Engineer: The target is a DUF4279 domain-containing protein from Alteromonadales: MIEEISVSVNFCGNKFSPHKAEEVTGLALSNKIEFGDIALSGKYKGKPVPYGSGTLKVPQEINMHERILWLTNALSDKVNTLRKLGADEPHIYIGYFYKEQCNLTLTKREIAAIAKLDLEFCFSCYDISDGE

The starting binder is a nanobody, numbered sequentially along its chain: EVQLVESGGGLVQPGGSLRLSCAASDYDISTAVMGWYRQAPGKGREFVAAIDQYDFTIYADSVKGRFTISRDNSKNTVYLQMNSLRAEDTAVYYCAARDAFGGSYYYWGQGTQVTVSS

How does it sit?

Analyst: All structures and binding effects here are computed, with nothing measured experimentally. CDR2 lies across the target's strands, with Y54 against target T55 and K57, F56 against E4 through S6, and I58 against E4 and F97. Binder V33 and R98 meet target Y126, while framework R45 and F47 reach the target's C-terminal tail. This design is our first baseline.

Engineer: How's predicted binding affected by I58→E?

Analyst: Very negatively. Isoleucine rests on target E4 and F97, whereas the glutamate variant has no reliable modelled placement. Losing a hydrophobic contact and putting a negative charge beside target E4 probably both hurt.

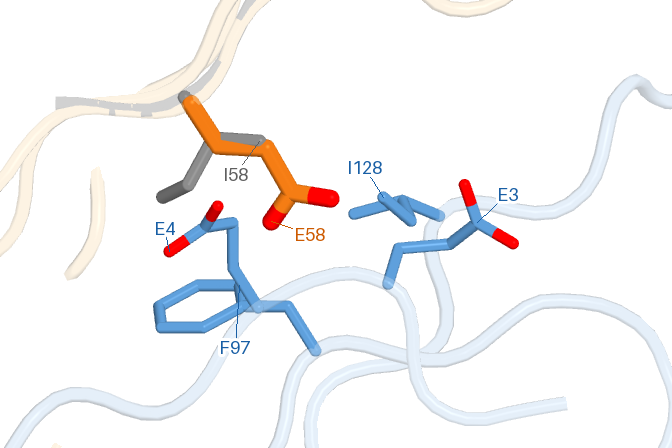
I58→E laid onto the earlier pose near target E4 and F97, with the old side chain gray, the new one orange and target residues blue. Only one of the repeated predictions is pictured each time, with dashes for its possible hydrogen bonds; the text goes by what most predictions agree on, which may be fewer bonds.

Engineer: Is V33→I a stronger or weaker predicted binder than the baseline?

Analyst: Neither, about on par. Both side chains touch target Y126 from CDR1. Binder T57 gains a hydrogen bond to target Q60, while binder R98 loses its bond to the target's C125 backbone. Valine stays.

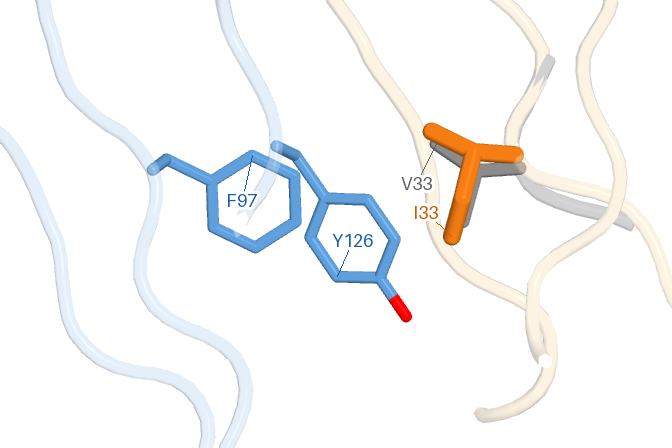
V33→I beside target F97 and Y126.

Engineer: Up, down, or flat: where does F101→W take predicted binding?

Analyst: Flat. This CDR3 phenylalanine lies against target Y93 and C122, but tryptophan finds no lasting partner. New hydrogen bonds from binder D55 and T57 to target N31 and Q60 may compensate. The baseline is unchanged.

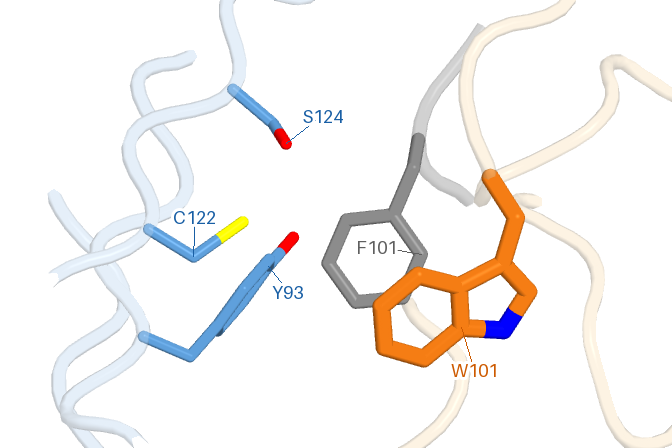
F101→W near target Y93, C122 and S124.

Engineer: Would you classify D28→E/V33→T as affinity-enhancing, affinity-reducing, or neutral?

Analyst: Affinity-reducing in the prediction, so neither is kept. In CDR1, D28 only grazes target G42, whereas E28 hydrogen-bonds to its backbone. Binder T33 still touches target Y126 and adds a hydrogen bond to it. A polar group may be costly in that aromatic patch, but the mutations' effects cannot be separated.

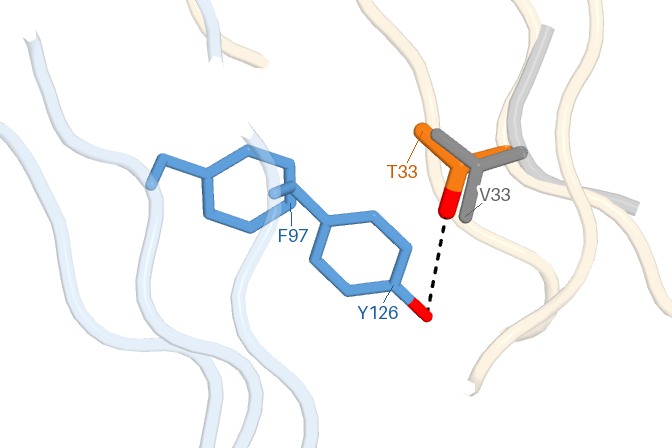
V33→T beside target F97 and Y126.

Engineer: How's modelled binding affected by D28→H/F101→Y?

Analyst: It isn't, really. Histidine gives up the faint touch on target G42, and tyrosine preserves the ring's contacts with target Y93 and C122. Binder T57 gains a hydrogen bond to target Q60, without evident benefit. The baseline stays.

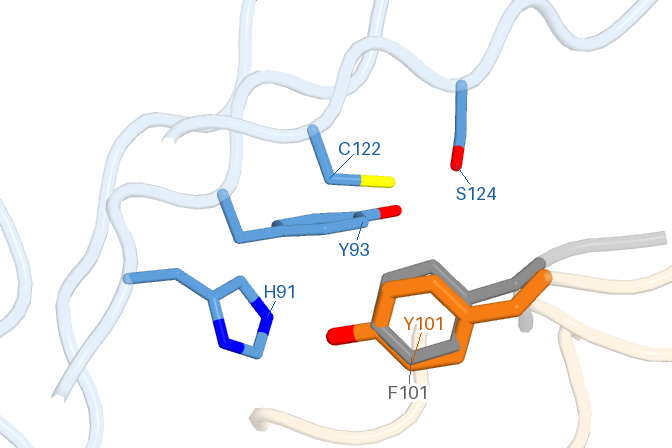
F101→Y among target H91, Y93, C122 and S124.

Engineer: Is Y106→R expected to bind more strongly or more weakly than the baseline?

Analyst: About the same, so it is set aside. The CDR3 tyrosine has no stable contact, while arginine hydrogen-bonds to the target's D127 backbone. Binder R98 loses its bond to target C125, possibly cancelling the gain.

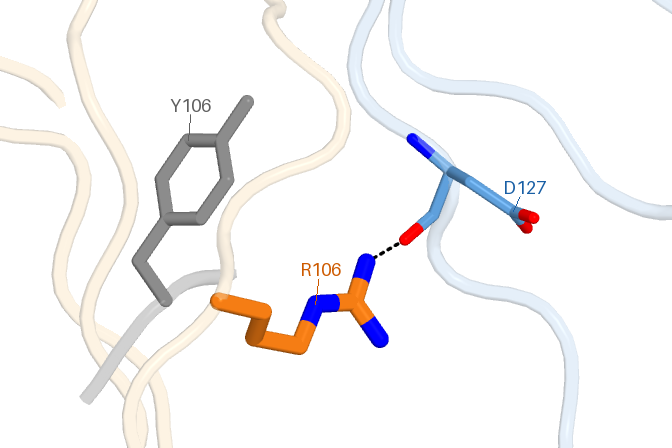
Y106→R near target D127.

Engineer: Up, down, or flat for D52→I/Y54→F?

Analyst: Predicted binding goes down, and both are dropped. In CDR2, isoleucine trades a hydrogen bond to target S6 for packing against F97 and Y126. Phenylalanine keeps the backbone bond to target K57 but stops packing against it. CDR3 also loosens: A100 loses its bonds to target S124 and Y126, and binder F101 leaves target Y93. Neither mutation can be blamed alone.

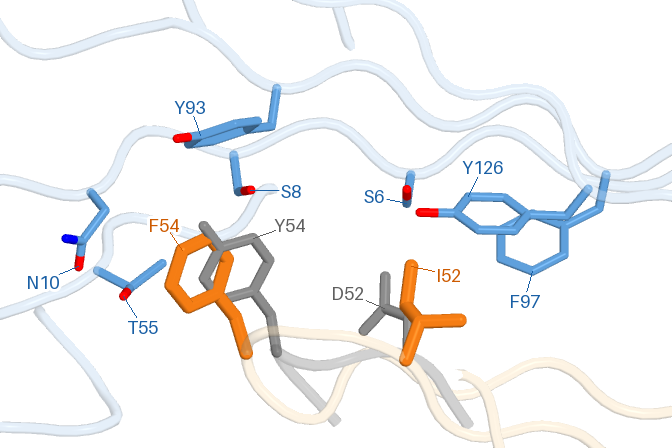
D52→I/Y54→F with target S6, T55, Y93, F97 and Y126.

Engineer: Classify the predicted effect of F101→V/Y105→R: affinity-enhancing, affinity-reducing, or neutral?

Analyst: Neutral. Valine still reaches target C122 but not Y93, and arginine loses the tyrosine's glancing contact with target D127. Neither CDR3 ring seems essential. The starting design remains the baseline.

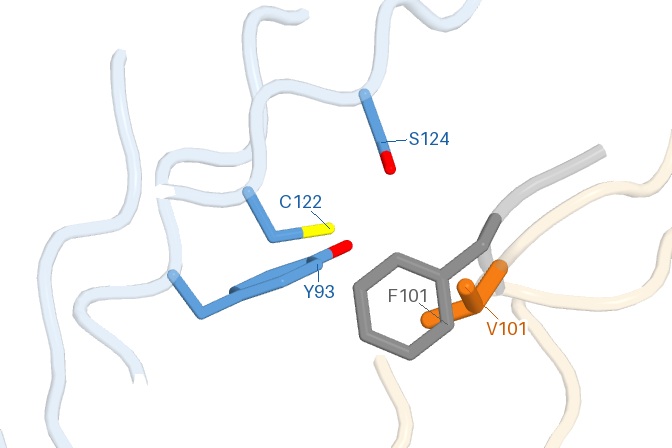
F101→V near target Y93, C122 and S124.

Engineer: How's predicted binding affected by F56→Y?

Analyst: Positively, making this the new baseline. The CDR2 ring keeps target S6 and Q60 but exchanges E4, I5 and F97 for K57 and R67, while binder Y54 stops packing against target K57. The new tyrosine also hydrogen-bonds to the target backbone at V7 and V58. Its hydroxyl can both donate and accept, which plausibly anchors the ring there.

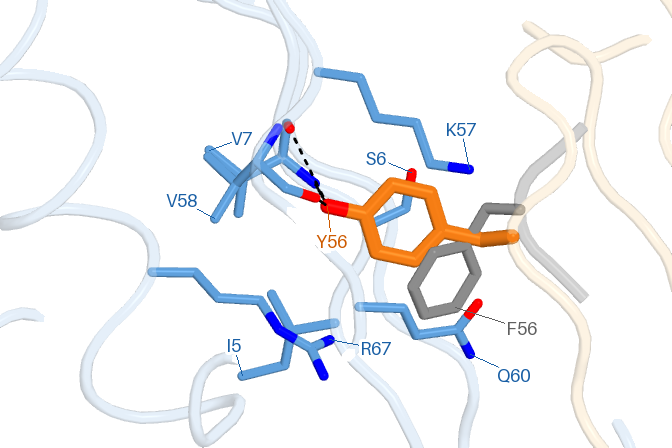
F56→Y among target S6, V7, K57, V58, Q60 and R67.

Engineer: Is D55→Y a stronger or weaker predicted binder than that baseline?

Analyst: Neither. The CDR2 aspartate's side chain only skims target K57 and Q60, and tyrosine merely brushes those and N31. The larger side chain apparently finds little to grip, so aspartate stays.

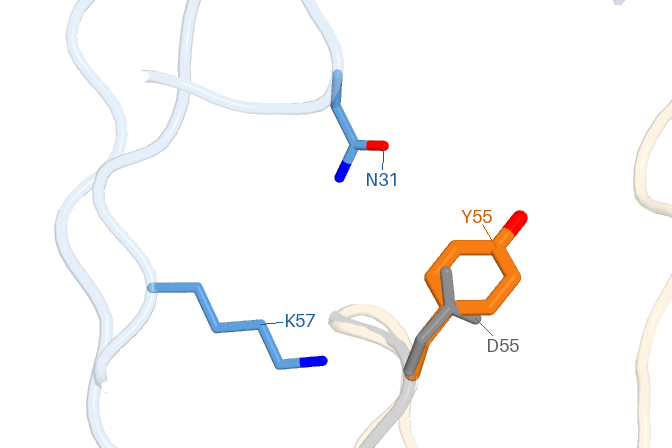
D55→Y near target N31 and K57.

Engineer: Does R98→Q/Y105→P send computed binding up or down, or leave it flat?

Analyst: Up, and both CDR3 mutations join the baseline. Glutamine stays against target Y126 but lacks arginine's bond to the C125 backbone. Binder position 105 has no persistent contact before or after. The contacts don't explain the gain. Proline might stiffen the loop, but neither mutation is tested alone.

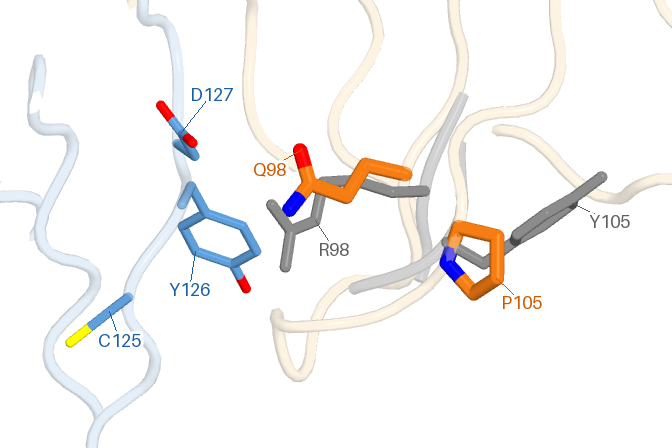
R98→Q/Y105→P near target C125, Y126 and D127.

Engineer: Is I58→Y predicted to be affinity-enhancing, affinity-reducing, or neutral?

Analyst: Strongly affinity-reducing, so isoleucine stays. Tyrosine keeps target E4, reaches I128 and hydrogen-bonds to E3, but leaves F97. Although contacts form elsewhere, binder D52, Y56 and Q98 lose their packing against target F97, R67 and Y126, respectively. The bulky ring seems to shift the whole interface. Together with the glutamate result, this suggests a site suited to a compact hydrophobic residue.

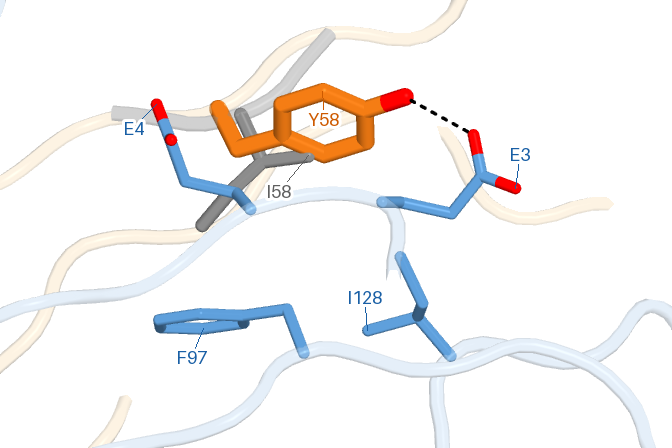
I58→Y among target E3, E4, F97 and I128.

Engineer: How's modelled binding affected by V33→L/Y56→Q?

Analyst: Negatively, and the baseline holds. Leucine touches target F97 and Y126, as valine now does. Glutamine settles against target E4, S6 and F97, without tyrosine's bonds to V7 and V58. Binder Y54 and T57 also lose their backbone bonds to target K57 and Q60. That suggests disrupted CDR2 anchoring, though leucine could contribute too.

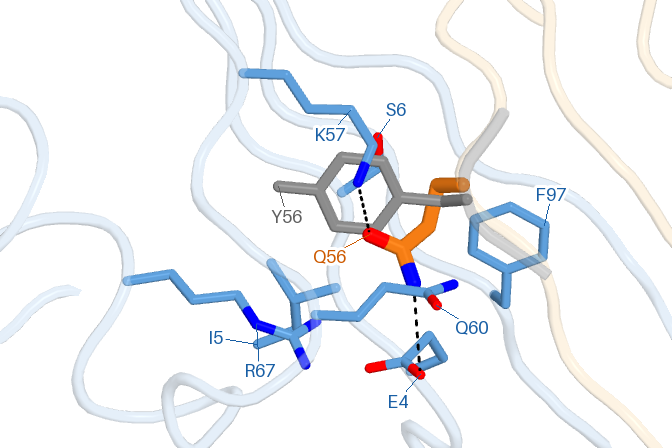
Y56→Q among target E4, S6, K57, Q60, R67 and F97.

Engineer: Is Y54→Q a stronger or weaker predicted binder than the baseline?

Analyst: Stronger, so it is carried forward. In the baseline, this CDR2 tyrosine lies against target S8, T55 and Y93. Glutamine sheds that packing but retains the backbone bond to target K57. Binder Q53 gains a hydrogen bond to target Y126, while binder D55 loses a backbone bond to target K57. Removing the ring may let the loop settle better, though the contacts alone don't establish why.

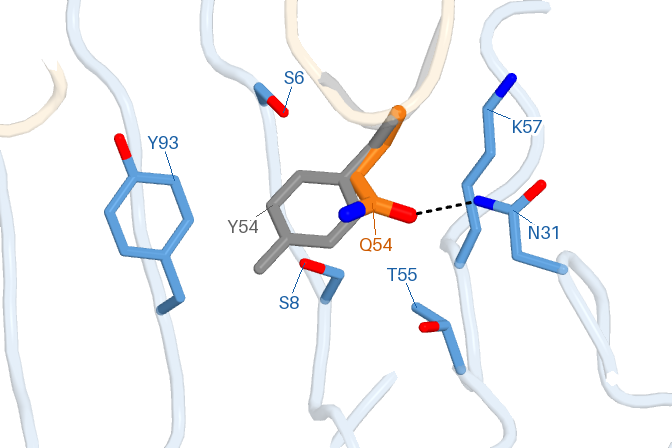
Y54→Q near target S8, T55, K57 and Y93.

Engineer: Up, down, or flat for S104→G?

Analyst: Down, by prediction, so serine stays. It hydrogen-bonds to target D127 from CDR3, whereas glycine holds no contact. Binder G103 also loses its backbone pairing with target C125 and D127, and binder Q53 loses its bond to target Y126. Glycine removes the hydroxyl and probably makes the loop too flexible to stay against that strand.

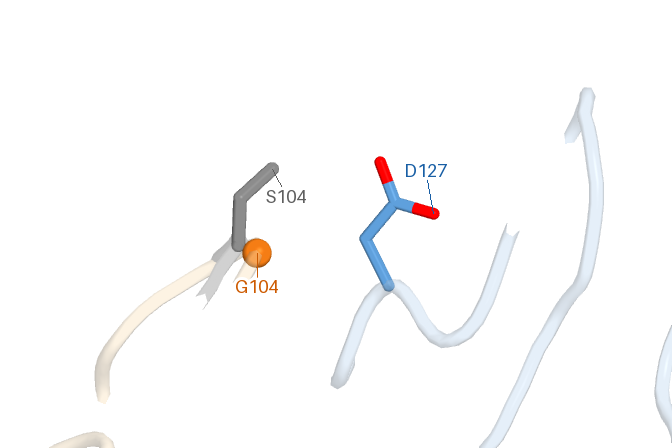
S104→G beside target D127.

Engineer: Which design comes out best overall?

Analyst: The one carrying Y54→Q/F56→Y/R98→Q/Y105→P. It is predicted to bind far better than the start, with a confidently modelled interface.

Its sequence is: EVQLVESGGGLVQPGGSLRLSCAASDYDISTAVMGWYRQAPGKGREFVAAIDQQDYTIYADSVKGRFTISRDNSKNTVYLQMNSLRAEDTAVYYCAAQDAFGGSPYYWGQGTQVTVSS

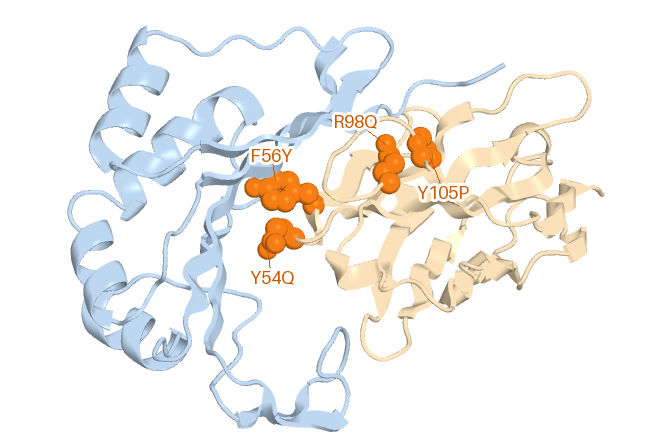
The final complex, with the target pale blue, the binder pale orange and the Y54→Q/F56→Y/R98→Q/Y105→P side chains as orange spheres.

Engineer: What does this target want from a binder?

Analyst: In CDR2, the predictions favor tyrosine at 56, bonding to the target's V7 and V58 backbone, and a compact hydrophobic isoleucine at 58, against target E4 and F97. Binder position 54 does better with glutamine than tyrosine, keeping its backbone bond to target K57.

In CDR3, they favor a loop lying along target S124 through D127, held by the backbones of binder A100 and G103 and the small polar S104. Binder Q98 and P105 help as a pair. Valine or isoleucine suits binder position 33 beside target Y126, and framework R45 and F47 hold the target's tail. Binder positions 55, 101 and 106 tolerate the substitutions tried.

The predictions argue against glutamate or tyrosine at binder position 58, glycine at 104, and the pairs D28→E/V33→T, D52→I/Y54→F and V33→L/Y56→Q. They favor preserving the backbone hydrogen bonds of both loops over simply adding contacts.